# A nanobody against the strand edge of a DUF192 protein

The binder covers an exposed beta-strand edge, an aromatic patch beside it, the end of a short helix and the neighboring loops. This surface belongs to a DUF192 domain-containing protein from unclassified Candidatus Aminicenantes, and the sequence used may be one domain of it. Every structure and outcome here is a computed prediction, with no assay behind it.

Target sequence: MTKELLIKGRNFFFQRGWIFFGLFLLGWASVFFGQAYQNKFIPVFLPDGQKIVAELAVTPGERQRGLMFREELTANEGMLFIFEEDGLYSFWMKNMKFPLDILWLDKNKKIVHIEENVPPCQAEPCPSYTPSLPARYVLELKAGSVKNHSLQLFQQVEFILPRMKETT

Starting nanobody sequence: QVQLQESGGGLVQAGGSLRLSCAASGTTLSIYRMGWYRQAPGKERELVAGITTGGSTNYADSVKSRFTISRDNAKNTVYLQMNSLKPEDTAVYYCAAFENGHIQRSYWGQGTQVTVSS

Modelled complex:
Amino acid sequence: MTKELLIKGRNFFFQRGWIFFGLFLLGWASVFFGQAYQNKFIPVFLPDGQKIVAELAVTPGERQRGLMFREELTANEGMLFIFEEDGLYSFWMKNMKFPLDILWLDKNKKIVHIEENVPPCQAEPCPSYTPSLPARYVLELKAGSVKNHSLQLFQQVEFILPRMKETT
Amino acid sequence: QVQLQESGGGLVQAGGSLRLSCAASGTTLSIYRMGWYRQAPGKERELVAGITTGGSTNYADSVKSRFTISRDNAKNTVYLQMNSLKPEDTAVYYCAAFENGHIQRSYWGQGTQVTVSS
Repeated sequence: MTKELLIKGRNFFFQRGWIFFGLFLLGWASVFFGQAYQNKFIPVFLPDGQKIVAELAVTPGERQRGLMFREELTANEGMLFIFEEDGLYSFWMKNMKFPLDILWLDKNKKIVHIEENVPPCQAEPCPSYTPSLPARYVLELKAGSVKNHSLQLFQQVEFILPRMKETT
Repeated sequence: QVQLQESGGGLVQAGGSLRLSCAASGTTLSIYRMGWYRQAPGKERELVAGITTGGSTNYADSVKSRFTISRDNAKNTVYLQMNSLKPEDTAVYYCAAFENGHIQRSYWGQGTQVTVSS
């Protein structure tokens, strides 16, 4: 993490509480390793070439919250969940205010499972939705996106993950 | 490593009973929502019964009043009591554990066969 990278990345972000700086300026015990993140939002290209501006969910807390409590998601917005290893990542719609289309992507960014028009859950118990194959990423889109973009299993999604900045 | 192991399956006559157990290792089950799922040949996996971390339960309509899910957090085990079994209950039964949160890793057992003869 250098100042030049941060400045460039901040022009791309809409902000956030990205914090943290050098030890000696602030000197906190070291560094949490917060892996800060470099960008909060990245472009994700669907198989039809259309661009989604995806908010990243990388930390356990970000993934646990997801899009909960948000009021809406527009057709060109999404959330990309990033995991450190392949796995069966299940989701539920507790505390959601709008339905979703959800894509699970394998480590090669290919679509391996799709759930369409998944409704909000008002009260527990809430259903869990589990992919049929291991995934490394999950992309949440506005409901209707699977139909609007003709998304199908095994199609390729494209994006470049930002570098995680270690504190040094 | 979270690992789930089902047991208690087998062959039983229609009208009979079985109790399935799901023992966990590598974690404490009290922090998970737990479920029993089943898959018959040629069919998709379906939820049979679920239990929340707070103990609330839910059941598929096809098994209501016949099946009971319970958890014993001290033994790190979840149970499915299956009564009044029907041939339609024949399937492989899977135990699953889900963390709370919007998207989290889920863990699944290998499954145990239940066969109900008519």

Numbering runs sequentially along each chain and follows no antibody scheme. The nanobody's CDR3 loop makes most of the contacts, pairing its backbone with target Leu88, Ser90 and Trp92, while CDR1, CDR2 and framework Trp108 touch the surrounding loops. All swaps are in the binder, and each variant is built on and compared with the parent, the best design up to that point.

## Along the target's strand edge

Arg33Tyr/Phe98Leu is predicted to diminish binding sharply. In the parent, CDR1's Arg33 lies against target Trp92 and hydrogen-bonds to Ser128, while CDR3's Phe98 covers target Ser90 and Ser128. The variant has no reliable modelled placement. Losing the arginine's charge and reach or the phenylalanine's flat face could explain this, but the swaps cannot be judged separately.

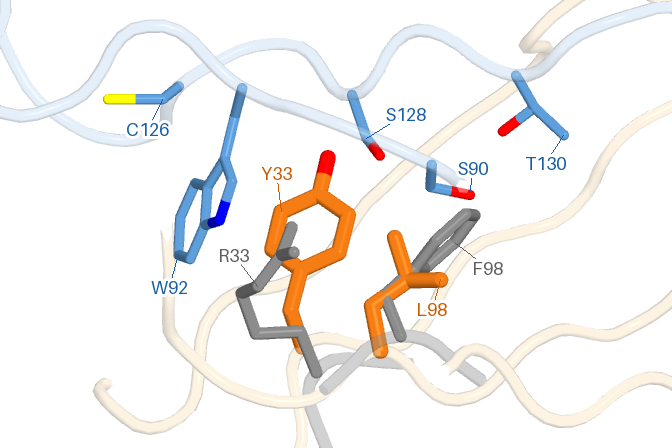
Arg33Tyr/Phe98Leu near target Ser90, Trp92 and Ser128, with old side chains in gray, new ones in orange and target residues in blue. In every panel, a dashed line is a polar contact in that particular model; the text counts only contacts that most of the models share.

With Ser106Asp, predicted affinity falls steeply. Binder Ser106 pairs its backbone with target Leu88, and its hydroxyl hydrogen-bonds to both the Leu88 backbone and Ser90. With aspartate, the binding mode becomes uncertain. The site probably needs a small hydrogen-bond donor, whereas aspartate is larger, charged and normally only an acceptor.

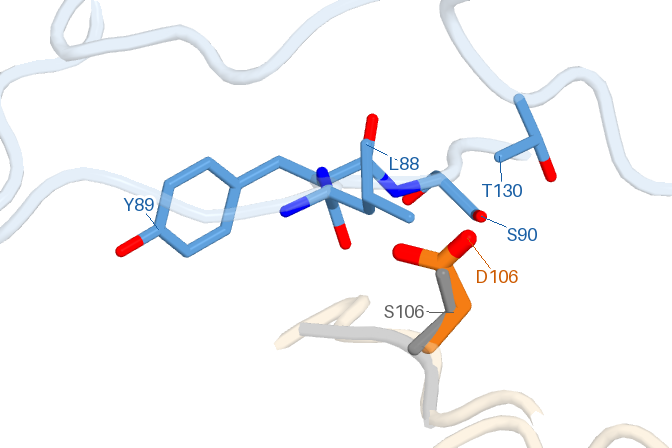
Ser106Asp overlaid on the parent's pose, beside target Leu88, Tyr89 and Ser90.

Arg105Tyr/Ser106Ile scores far below the parent. Binder Arg105 forms a salt bridge with target Glu85, hydrogen-bonds to the Asp86 backbone and rests against Tyr89. Tyrosine cannot supply that charge, and isoleucine lacks the serine's hydroxyl. Either change might account for the variant's lack of a dependable pose, and the starting design remains the parent.

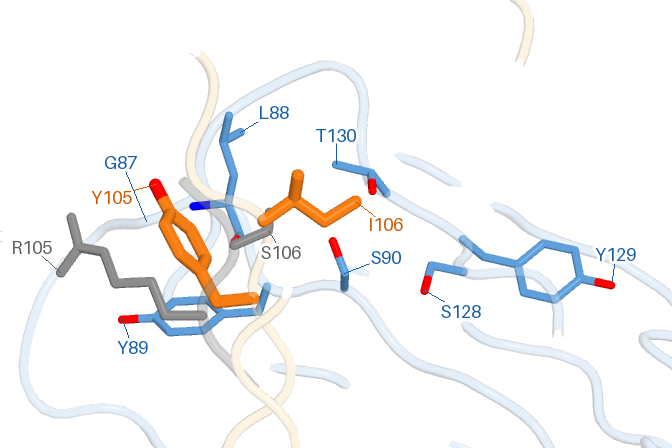
Arg105Tyr/Ser106Ile overlaid on the parent's pose, along target Gly87, Leu88, Tyr89 and Ser90.

## From the CDR2 rim to the aromatic patch

Asn58Tyr leaves predicted affinity about the same. This CDR2 position touches target Pro125 with either side chain. An aromatic ring is a natural partner for proline, but binder Thr52 loses its own contact with Pro125, and binder Asn100 loses target Trp92. Any benefit may simply be offset, and the swap is not kept.

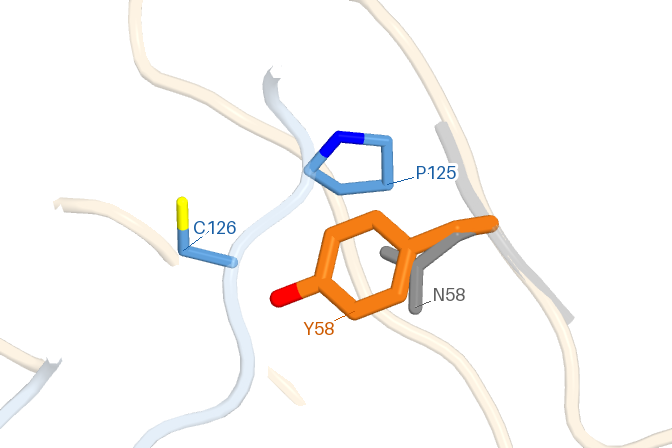
Asn58Tyr next to target Pro125 and Cys126.

Gln104His is predicted to destabilize the complex. The parent's Gln104 pairs its backbone with target Ser90. Histidine preserves this, adds contact with target Ser90, Phe91 and Trp92, and hydrogen-bonds to Ser128, but the salt bridge from binder Arg105 to target Glu85 disappears. Fitting the ring may shift the loop at its neighbor's expense, so a residue with more contacts need not make a better design.

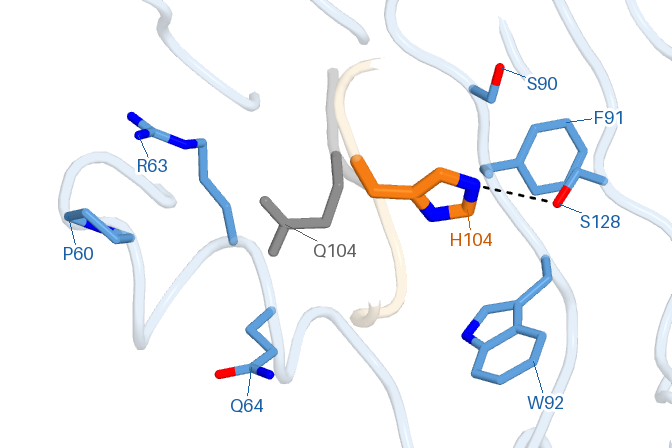
Ile103's neighbor swap Gln104His among target Gln64, Ser90, Phe91, Trp92 and Ser128.

Ile103Met is predicted to boost binding. Binder Ile103 sits in a hydrophobic pocket formed by target Phe81, Phe83, Tyr89, Phe91 and Val138. Methionine keeps all these partners and gains a backbone-to-backbone hydrogen bond with target Arg63, in the helix. Its flexible, unbranched side chain plausibly fills the pocket while letting the main chain settle closer to that helix. This variant becomes the parent.

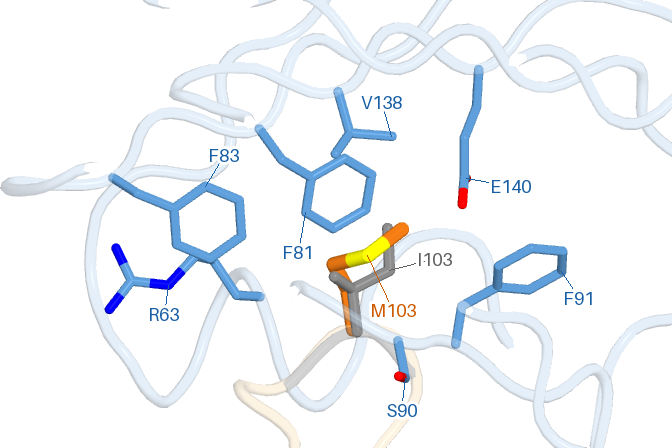
Ile103Met with target Arg63, Phe81, Phe83, Phe91 and Val138.

Met103Asn scores far below its new parent. Methionine's contacts with the pocket and with target Arg63 give way to a complex that cannot be modelled with confidence. A short, polar amide would probably underfill the pocket and shed water without finding good hydrogen-bond partners among the rings. Met103 stays.

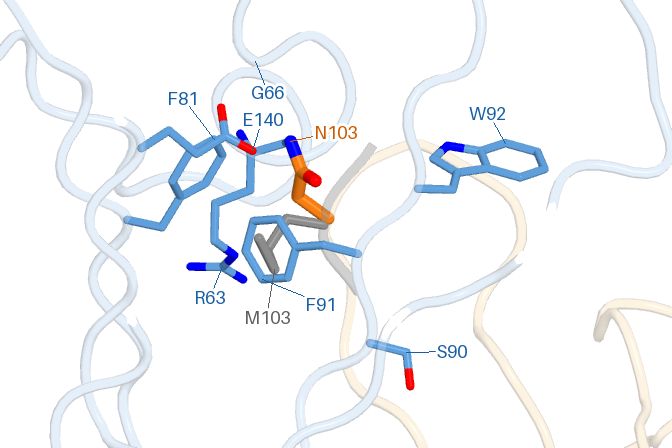
Met103Asn near target Arg63, Phe81, Phe91 and Glu140.

## Around the CDR3 turn

Predicted affinity increases with Glu99Gln. Neither side chain makes a lasting contact with the target, so contacts do not explain the gain. The swap removes a negative charge at nearly constant size, which might help the loop's conformation or its approach to a site bearing acidic residues. Gln99 is carried forward alongside Met103.

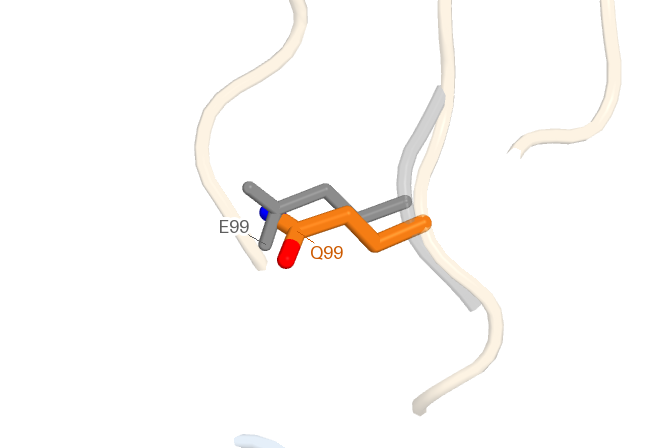
Glu99Gln, with no target residue close enough to be drawn.

His102Leu/Arg105Tyr is predicted to destabilize the complex severely. Binder His102 pairs its backbone with target Gln64 and Trp92, and nestles among Gly66, Met68, Phe81, Met96 and Glu140. Its ring also hydrogen-bonds to target Glu140 and the Trp92 backbone, which leucine's side chain cannot do. Tyrosine meanwhile removes the arginine that engages target Glu85, Asp86 and, now through a hydrogen bond as well, Tyr89. No trustworthy pose emerges. Arg105Tyr has featured in an earlier large loss, but since it is never tested alone, its share is unknown.

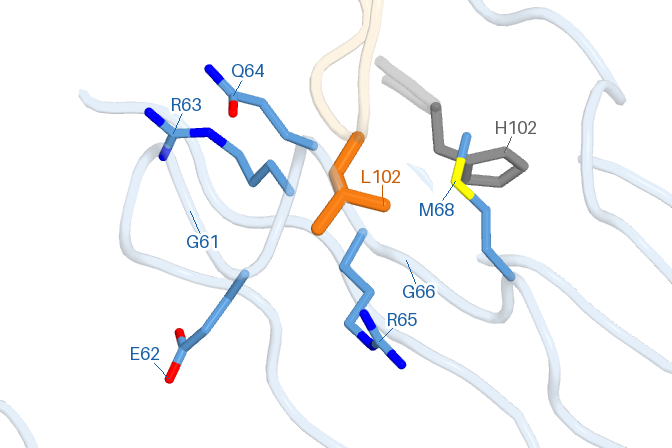
His102Leu overlaid on the parent's pose, near target Gln64, Gly66 and Met68.

Asn100Val scores far below the parent. Binder Asn100 merely leans on target Trp92 at this stage, yet with valine the nanobody's position becomes uncertain. That modest contact hardly explains so large a drop. Asparagine tolerates turn geometries that branched valine resists, so its role may be to shape the loop that presents Gly101 and His102 to the target.

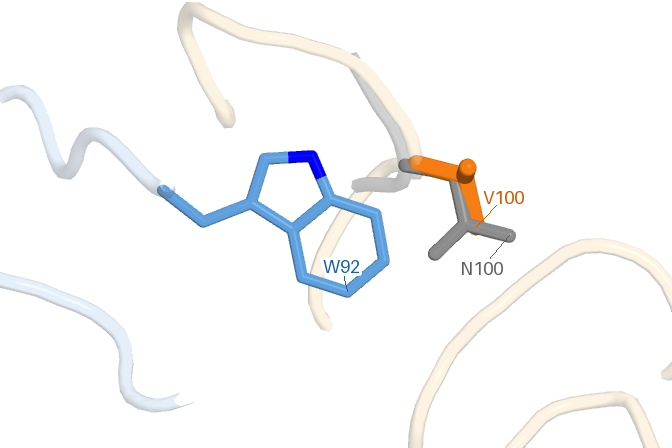
Asn100Val beside target Trp92.

## The outer loops and the flanks of CDR3

Gly54Ser scores about level with the parent. This CDR2 position has no persistent target contact as either glycine or serine, so the added hydroxyl apparently finds nothing to bind. The parent keeps its glycine.

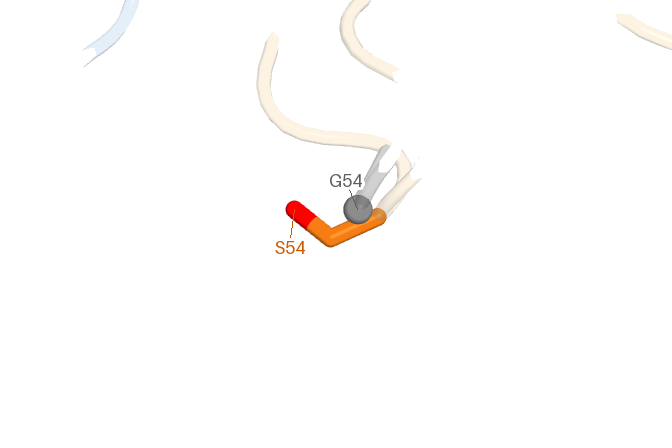
Gly54Ser, with no target residue near enough to show.

Ile31Asn/Gln104Asn is predicted to stabilize the complex. Position 31, in CDR1, makes no sustained contact with the target before or after. In this parent, Gln104 touches and hydrogen-bonds to target Gln64 while pairing its backbone with Ser90, and asparagine retains all of this. The contacts therefore leave the gain unexplained. A shorter amide might hold the same bonds with less flexibility to lose, or replacing a nonpolar CDR1 residue might help indirectly. Neither swap can be credited alone, and both pass into the parent.

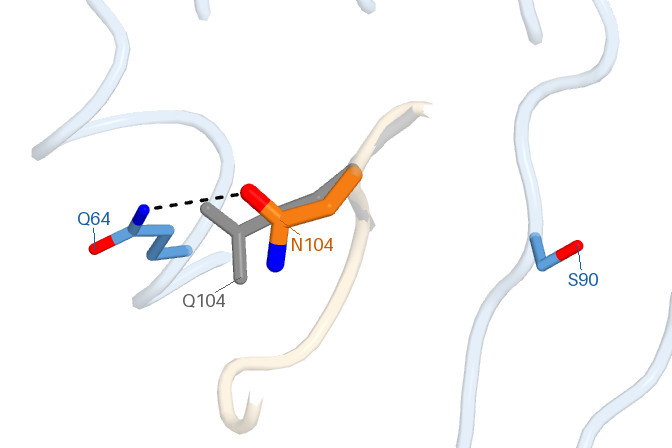
Gln104Asn with target Gln64 and Ser90.

Predicted affinity decreases greatly with Thr52Val/Phe98His. Valine still touches target Pro125, as threonine does, but histidine keeps only target Ser128 and loses the phenylalanine's contact with Ser90. Elsewhere, binder Asn100 parts from target Trp92, and binder Asn104 loses both its contact and its hydrogen bond with target Gln64. This pattern suggests that Phe98 helps brace CDR3, which would also fit the earlier variant containing Phe98Leu. Both variants carry another swap, however, and here the loss of the Thr52 hydroxyl may matter too.

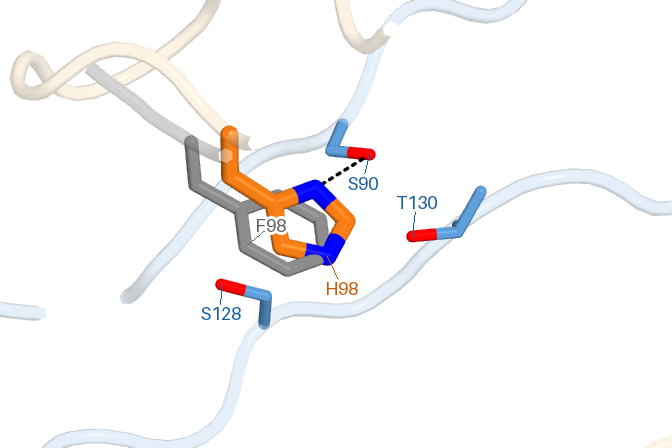
Phe98His near target Ser90, Ser128 and Thr130.

Ser106Phe is predicted to diminish binding drastically. The parent's serine still bonds to target Leu88 and Ser90, whereas the variant cannot be placed convincingly. Phenylalanine removes the hydroxyl and probably forces too much bulk between the paired strands and the nearby target loop.

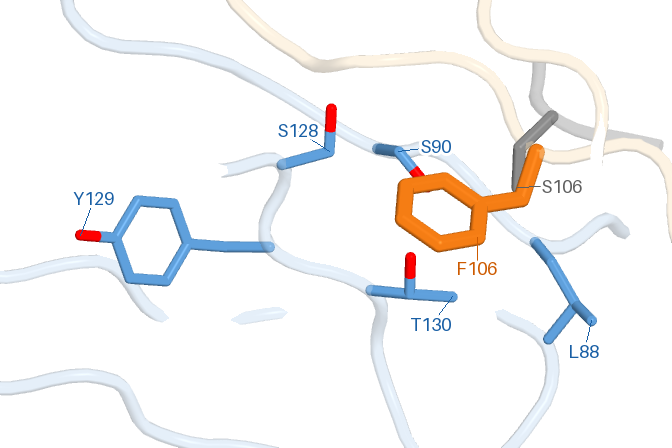
Ser106Phe overlaid on the parent's pose, among target Leu88, Ser90, Ser128 and Thr130.

Ser106Met scores far below the parent. The serine's network with target Leu88 and Ser90 again gives way to an uncertain binding mode. Methionine suits the pocket at position 103, but its flexibility does not help here. Taken with aspartate and phenylalanine, this points to a need for small size, a hydroxyl or both.

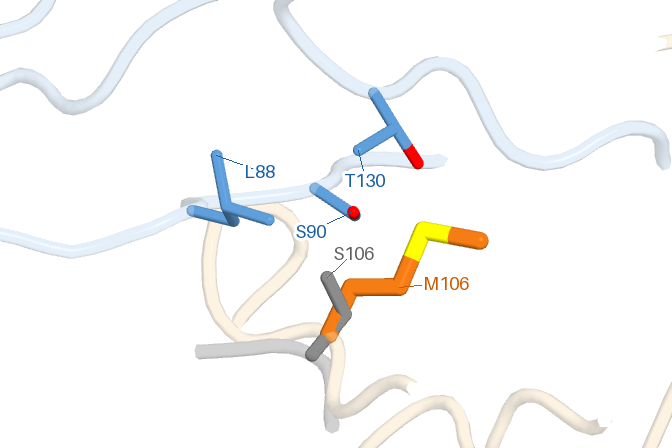
Ser106Met overlaid on the parent's pose, beside target Leu88, Ser90 and Thr130.

## The resulting complex

The best design overall is Ile31Asn/Glu99Gln/Ile103Met/Gln104Asn. It scores far above the starting nanobody, and its interface is predicted with confidence.

Final nanobody sequence: QVQLQESGGGLVQAGGSLRLSCAASGTTLSNYRMGWYRQAPGKERELVAGITTGGSTNYADSVKSRFTISRDNAKNTVYLQMNSLKPEDTAVYYCAAFQNGHMNRSYWGQGTQVTVSS

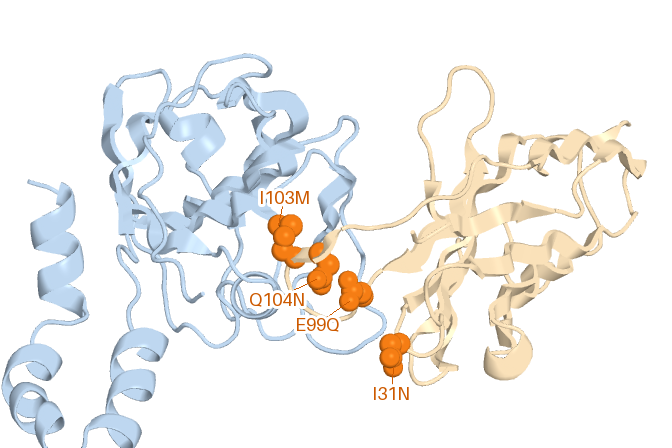
The whole final complex, with the target in pale blue, the binder in pale orange and the side chains that differ from the start as orange spheres.

## What this target wants from a binder

The predictions favor a CDR3 that pairs with the target's strand edge and sets a nonpolar side chain into the pocket around Phe81, Phe83, Tyr89, Phe91 and Val138. At binder position 103, methionine is preferred to isoleucine, and asparagine is strongly disfavored. Position 106 favors serine, whose hydroxyl reaches target Leu88 and Ser90, over every larger residue tried. Position 100 favors asparagine over valine, perhaps for loop shape, and position 104 suits an amide better than a histidine ring.

The models also support keeping binder His102 for its bonds to target Glu140 and Trp92, Arg105 for its charge opposite target Glu85, and Arg33 and Phe98 around target Ser128. The evidence for these is less direct, because they change only in paired swaps.

Away from the contacts, neutral glutamine is favored over glutamate at binder position 99, and Asn31 is supported only together with Asn104. The swaps at CDR2 positions 54 and 58 are tolerated without predicted benefit. The changes to avoid are those that put polarity into the aromatic pocket, crowd position 106, strip hydrogen-bonding groups from CDR3's anchoring residues, or add contacts at the cost of the Arg105 salt bridge.